Target, PurS subunit of phosphoribosylformylglycinamidine synthase from a Chloroflexota bacterium: MSETYLAHIRVYFKPGIHDPESETISRALGRLGFDQIASLSAGKFFDVNIEAGDADDASKIARQMCDTLLANPVIETYSVEIVD

Starting nanobody: EVQLLESGGGLVQAGDSLRLSCAASGRTSTIKTMGWFRQAPGKEREFVAAIDWVEGSTYYADSVKGRFTISRDNAKNTVYLQMNSLKPEDTAIYYCAASRVYSERTYSTPEGYKYWGQGTQVTVSS

Predicted structure:
Amino acid sequence: MSETYLAHIRVYFKPGIHDPESETISRALGRLGFDQIASLSAGKFFDVNIEAGDADDASKIARQMCDTLLANPVIETYSVEIVD
Amino acid sequence: EVQLLESGGGLVQAGDSLRLSCAASGRTSTIKTMGWFRQAPGKEREFVAAIDWVEGSTYYADSVKGRFTISRDNAKNTVYLQMNSLKPEDTAIYYCAASRVYSERTYSTPEGYKYWGQGTQVTVSS
């Protein structure tokens, strides 16, 4: 009864957390003439194929992956979408 | 496609209780979060409550904590909003919303929700 579900996982810094990479990129874009930037954030993206009994089960597994390894809970947050 | 249908709105007196229902139909297995928003005339749509469909965690706007309770019935694909100790400032059109995405960051913003119901009017007279 197991099926394979594609999870789209995004991991990014929590609001207010210092993100040196995004700050460096934003400053570089400003020096290149992109003055229109209101905000910039960078993050990680994971596409994970998960064997599970249903989409809710796949979502729980993906959240566990994030809670265990893919996101640092002190400074990062994540979102999970199971693609049907 | 997910379709949402709210019911249970009406005219009540301050201090009364009212229970709203939102029935989901269509491809409901993809829903991961459901919530309630409200909009009073001349104001922006405001977060009221949300529930994580998978694990059942609930979230509330400060203005309704202790008075409103969100709950779900997975067998009926329905969420409820129990509204107690209603005040005139609770008067608004109440909208049910649903998202396929689990996120701790966006449950309280309208932009985090793809599917919306038509709304049900709640009027609280003093």
């Amino acid at each position: 009864m197991s099926e394979t579900y594609l999870a789209h996982i995004r991991v990014y810094f929590k609001p207010g957390i210092h993100d040196p990479e995004s700050e460096t990129i934003s400053r570089a874009l400003g020096r290149l003439g992109f003055d229109q930037i209101a905000s910039l954030s960078a993050g990680k993206f994971f596409d994970v194929n998960i064997e599970a009994g249903d989409a809710d089960d796949a979502s729980k597994i993906a959240r566990q992956m994030c809670d265990t390894l893919l996101a640092n809970p002190v400074i990062e947050t994540y979102s999970v979408e199971i693609v049907d | 496609e997910v379709q949402l249908l709210e019911s249970g709105g009406g005219l009540v007196q301050a201090g009364d209780s009212l229970r709203l229902s939102c029935a989901a139909s269509g491809r409901t297995s993809t829903i991961k979060t459901m919530g309630w928003f409200r909009q009073a005339p001349g104001k922006e749509r405001e977060f009221v409550a949300a529930i994580d469909w998978v694990e059942g965690s609930t979230y509330y706007a400060d203005s309704v904590k202790g008075r409103f309770t969100i709950s779900r019935d997975n067998a009926k694909n329905t969420v409820y909003l129990q509204m107690n100790s209603l005040k005139p400032e609770d008067t608004a059109i109440y909208y049910c919303a649903a998202s396929r995405v689990y996120s701790e960051r966006t449950y309280s913003t309208p932009e985090g929700y793809k599917y919306w119901g038509q709304g049900t009017q709640v009027t609280v007279s003093s």

The target site spanned strand residues Tyr12 and Thr77 to Ile82, helical residues Ala55, Asp56, Ser59, Lys60 and Arg63, and loop residues Lys14, Pro15 and Asp84. Numbering ran sequentially along each chain, without an antibody scheme. All structures were modeled, and every verdict on binding was computed from them rather than measured. Each candidate was made from the best design so far, the parent, beginning with a nanobody that had no reliable pose on the target.

Ile31→Val/Arg100→Tyr/Glu104→Tyr ranked worse than the starting design. It shortened a CDR1 side chain and made two charged CDR3 residues aromatic. Neither design docked convincingly, so contacts could not explain the difference.

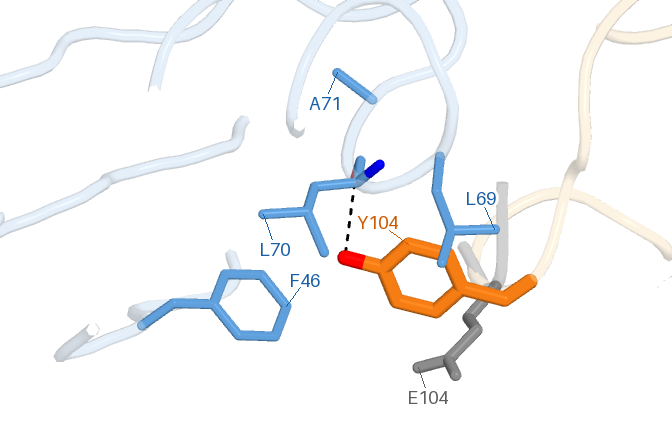
Glu104→Tyr near target Phe46, Leu69, Leu70 and Ala71, with the old binder overlaid on the new pose (old side chain gray, new orange, target blue). Dashes in these pictures mark polar contacts in a single prediction; the description keeps to bonds found in a majority of the models.

Asp52→Leu/Val101→Arg/Arg105→Lys was a poorer predicted binder. These mutations made CDR2 and CDR3 more positive, but the placement remained too uncertain to interpret.

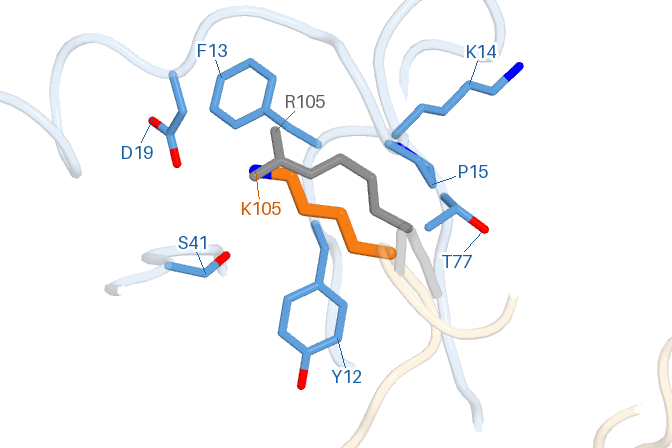
Arg105→Lys near target Tyr12, Lys14, Pro15 and Thr77, with the old binder overlaid on the new pose.

With Ser29→Lys/Ser103→Ala/Arg105→Tyr, predicted affinity increased and a credible pose emerged. In CDR3, Ala103 rested against target Ser79, and Tyr105 lay against target Lys14, Pro15 and Thr77. Lys29 in CDR1 only grazed target Ala55 and Asp56. A neutral ring plausibly suited the proline and neighboring lysine better than arginine did, although no single mutation could be credited. This candidate became the parent.

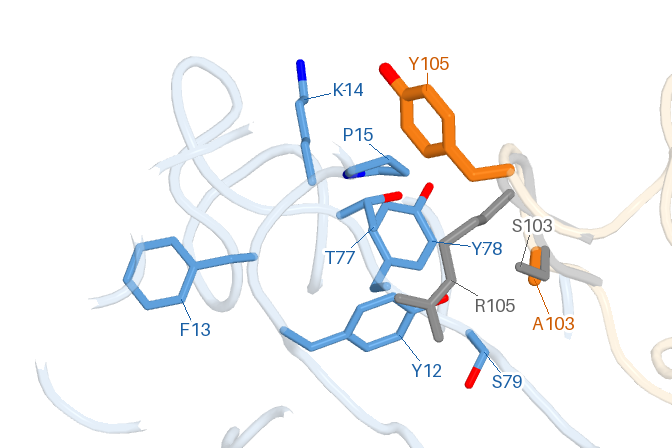
Arg105→Tyr and Ser103→Ala with target Lys14, Pro15, Thr77 and Ser79.

Asp52→Ser/Arg100→Ala/Tyr102→Leu ranked far worse and had no dependable pose. In the parent, Asp52 formed a salt bridge with target Arg63, and Arg100 formed one with target Glu81. Tyr102 packed against target Arg63 and Tyr78, while its backbone hydrogen-bonded to that of target Val80. Both charges and the ring went at once, so their contributions could not be separated.

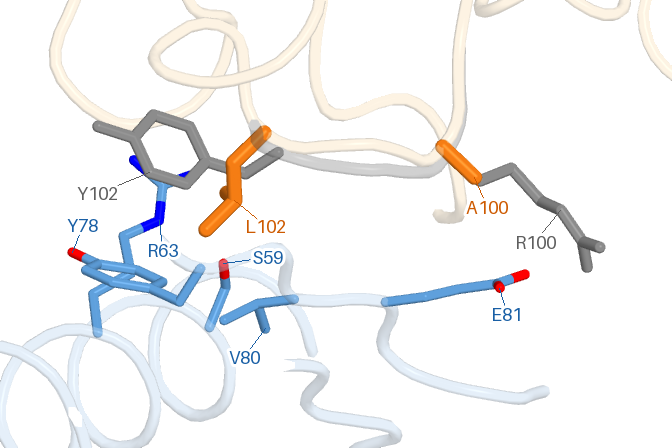
Tyr102→Leu and Arg100→Ala overlaid on the parent's pose, with target Arg63, Tyr78, Val80 and Glu81.

Asp52→Tyr/Arg100→Trp/Glu104→Tyr was predicted to be very harmful, and the docking again became uncertain. Bulky aromatics could not replace the charge pairing with target Arg63 and Glu81, which was a likely cause. Glu104, which had only brushed target Thr77 and Tyr78, might also have mattered.

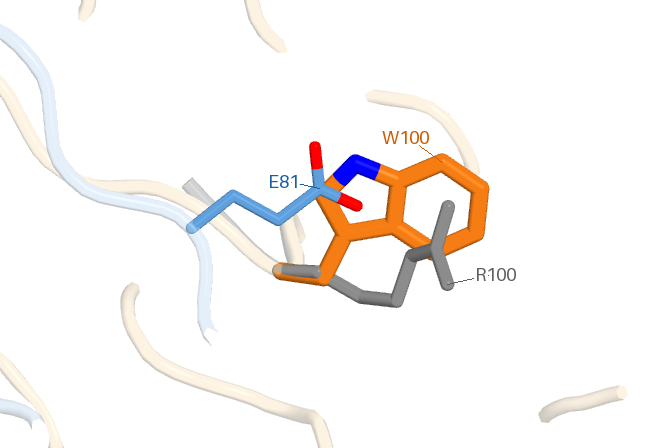
Arg100→Trp overlaid on the parent's pose, beside target Glu81.

For Asp52→Tyr/Glu55→Lys, predicted affinity decreased sharply, leaving no trustworthy pose. Asp52 had paired with target Arg63, and Glu55 had sat at the fringe of target Lys60 and Arg63. Removing two CDR2 acids and adding a lysine probably made this loop a poor match for the basic patch on the helix.

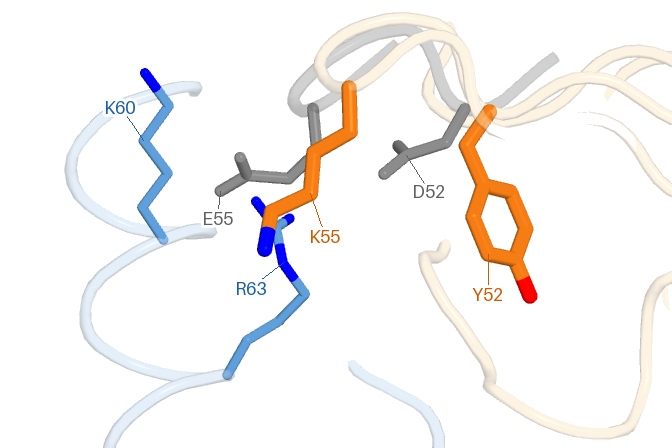
Glu55→Lys and Asp52→Tyr beside target Lys60 and Arg63.

Glu104→His alone gave a much poorer predicted binder that could not be placed with confidence. The glutamate's faint contact with target Thr77 and Tyr78 did not explain so large an effect. It might have supported the shape of CDR3 or the overall charge balance.

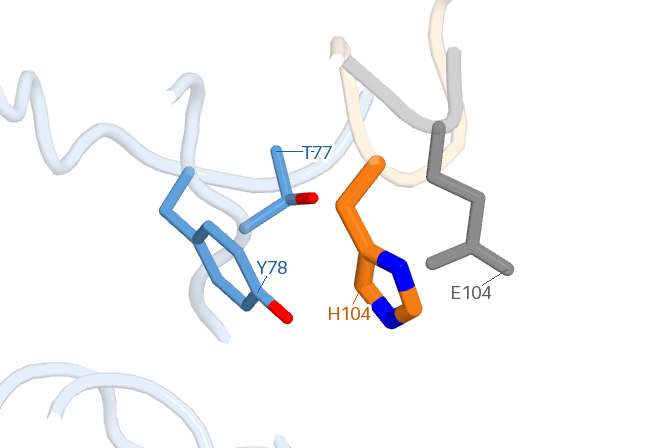
Glu104→His beside target Thr77 and Tyr78.

Arg100→Pro ranked far worse, also without a settled pose. It removed the side chain that had paired with target Glu81. Proline also restricts the backbone and lacks an amide hydrogen, so a distorted CDR3 could have added to the loss of charge.

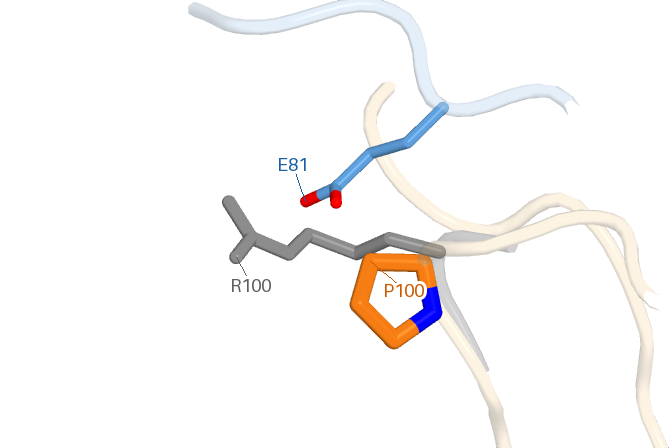
Arg100→Pro overlaid on the parent's pose, beside target Glu81.

Lys32→Leu was predicted to be helpful. This CDR1 lysine had formed a salt bridge with target Asp56 and packed against target Ser59, and leucine kept only the packing. Elsewhere, Thr30 gained contact with target Ile82, and Arg100 switched its salt bridge from target Glu81 to Asp84. The bridge to Asp56 was thus dispensable, perhaps because a neutral residue let the loops settle more favorably. Leu32 was carried forward.

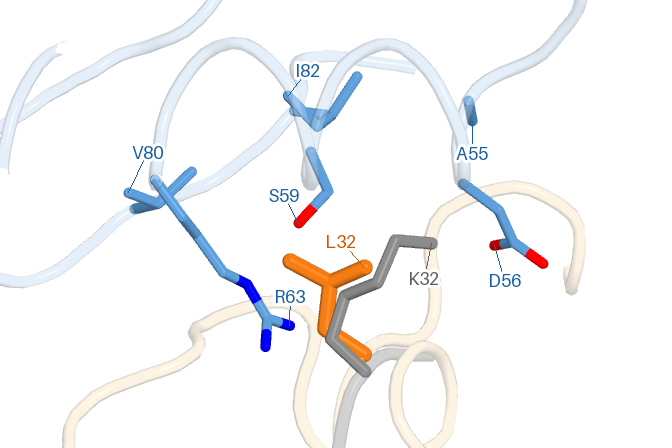
Lys32→Leu among target Asp56, Ser59, Arg63 and Ile82.

Leu32→Ser/Ala103→Ser/Tyr107→Ala ranked better and became the parent. Ser32 traded packing against target Ser59 for a hydrogen bond to target Arg63. Ser103 similarly traded packing against target Ser79 for a hydrogen bond to target Tyr12. Position 107 in CDR3 made no lasting target contact with either side chain. The new hydroxyls might have suited these polar surroundings, but neither was tested alone.

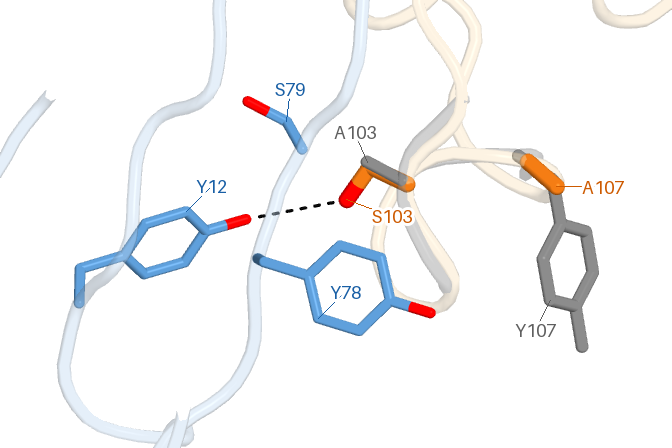
Ala103→Ser and Tyr107→Ala with target Tyr12, Tyr78 and Ser79.

Predicted affinity fell steeply with Thr30→Ile/Asp52→Asn/Tyr105→Arg, and no reliable pose remained. Thr30 had packed against target Ile82 and Asp84, and Tyr105 against target Lys14, Pro15 and Thr77. Asparagine kept the size of Asp52 but lacked the charge that paired with target Arg63. Any of the three mutations could have contributed.

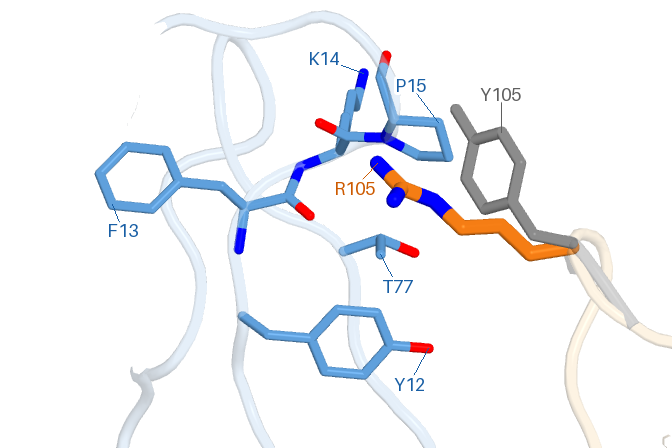
Tyr105→Arg overlaid on the parent's pose, with target Tyr12, Lys14, Pro15 and Thr77.

Tyr102→Phe/Tyr105→Arg was a poorer predicted binder, though it stayed docked. Phe102 preserved the packing against target Arg63 and Tyr78 and the backbone bond to target Val80. Arg105 kept target Pro15 and reached Tyr12, but lost Lys14 and Thr77, while the nanobody's Ser103 gained packing against target Ser79. The contacts pointed toward position 105, where a positive charge could be unwelcome near the target's lysine, but the missing hydroxyl at 102 could not be excluded.

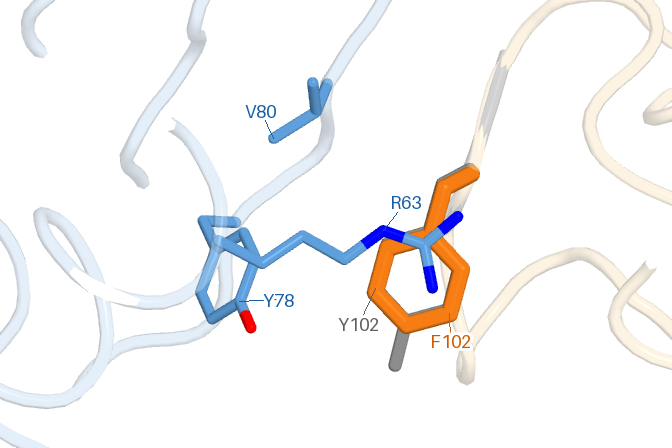
Tyr102→Phe with target Arg63, Tyr78 and Val80.

Thr30→His was predicted to be harmful. Histidine made a hydrogen bond to target Asp84 in place of threonine's packing against target Ile82 and Asp84, and the nanobody's Arg27 also lost its contact with that aspartate. The larger ring probably disturbed a close CDR1 fit that one hydrogen bond could not replace.

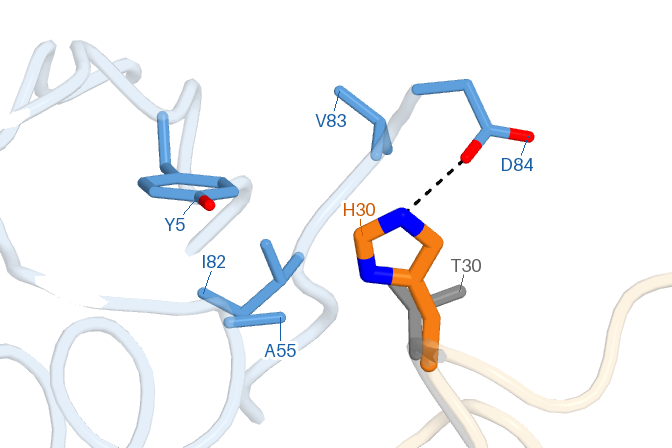
Thr30→His near target Ile82, Val83 and Asp84.

Val54→Gln ranked worse. The CDR2 valine had nestled against target Asp56, Lys60 and Arg63. Glutamine packed against target Ser59 and Arg63 and hydrogen-bonded to the arginine, but gave up Asp56 and Lys60. A compact nonpolar group seemed better suited to the hydrocarbon portions of these charged side chains.

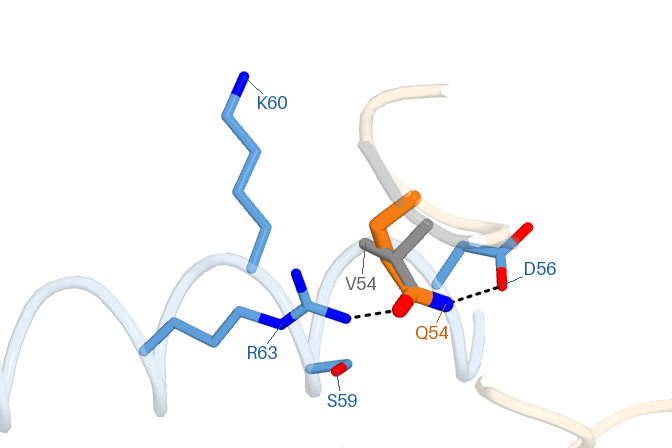
Val54→Gln with target Asp56, Ser59, Lys60 and Arg63.

Val54→His decreased predicted affinity by a large margin. Histidine hydrogen-bonded to target Asp56 and Ser59 and packed against both and Arg63, while the nanobody's Ser103 gained contact with target Ser79. Like glutamine, however, it lost target Lys60. Both results suggested that shape mattered more here than added hydrogen bonds, although the contacts did not account for the size of this drop.

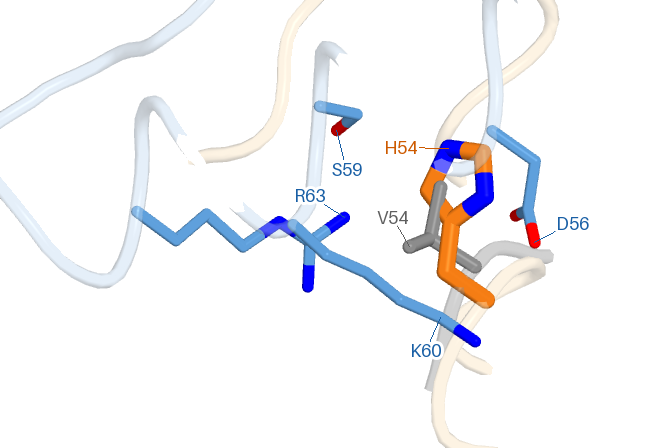
Val54→His with target Asp56, Ser59, Lys60 and Arg63.

Ser32→Gln/Ser103→Ala was a better predicted binder and was kept. Gln32 retained the hydrogen bond to target Arg63 and added one to target Ser59, plausibly because its longer amide side chain could reach both. Ala103 gave up the bond to target Tyr12 and again packed against target Ser79. The gain could not be divided between the two mutations.

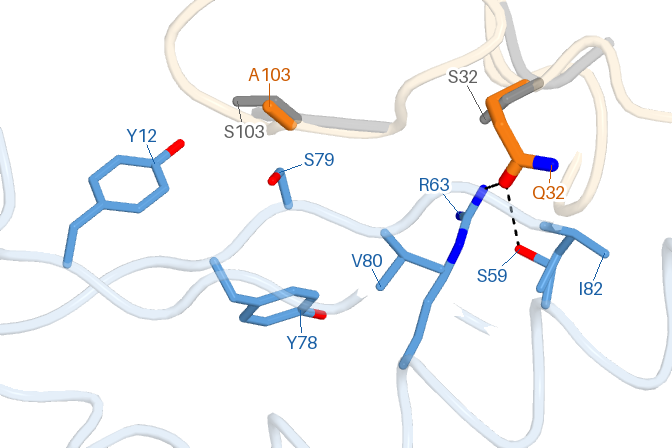
Ser32→Gln and Ser103→Ala with target Tyr12, Ser59, Arg63 and Ser79.

That candidate was the best overall, with a confidently modeled interface, and it ranked far better than the start. It carried Ser29→Lys/Lys32→Gln/Ser103→Ala/Arg105→Tyr/Tyr107→Ala.

Final nanobody: EVQLLESGGGLVQAGDSLRLSCAASGRTKTIQTMGWFRQAPGKEREFVAAIDWVEGSTYYADSVKGRFTISRDNAKNTVYLQMNSLKPEDTAIYYCAASRVYAEYTASTPEGYKYWGQGTQVTVSS

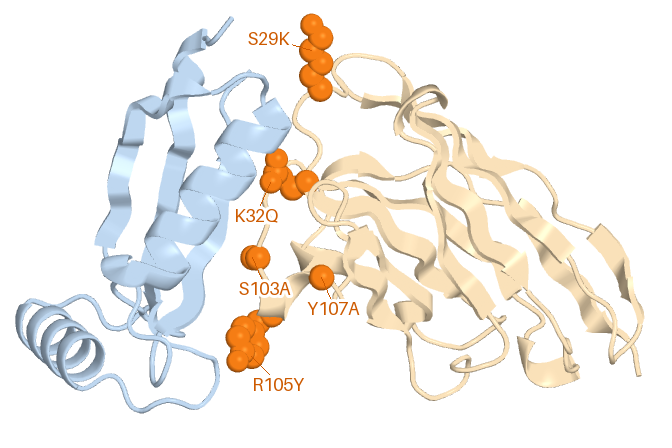
The final complex, with the target pale blue, the nanobody pale orange and side chains that differ from the start as orange spheres.

The predictions favored a binder that surrounded target Arg63 with an acid at position 52, a neutral hydrogen-bonding residue such as Gln32, a compact nonpolar Val54 and an aromatic ring at 102. Along the target's strand, the backbone of Tyr102 paired with Val80, Val101 covered Glu81, and a small residue at 103 sat by Ser79. Tyr105 covered target Lys14, Pro15 and Thr77. At the other end, Arg27 and Arg100 formed salt bridges with target Asp84, and the small Thr30 fitted against target Ile82 and Asp84.

The predictions disfavored larger polar side chains at 30 and 54, even when they added hydrogen bonds, and preferred leucine to lysine at 32. Every candidate that replaced Asp52, Arg100 or Glu104, or restored arginine at 105, ranked worse. Of those mutations, only Arg100→Pro and Glu104→His were tested alone, and the latter warned against changing a residue merely because it had little contact with the target.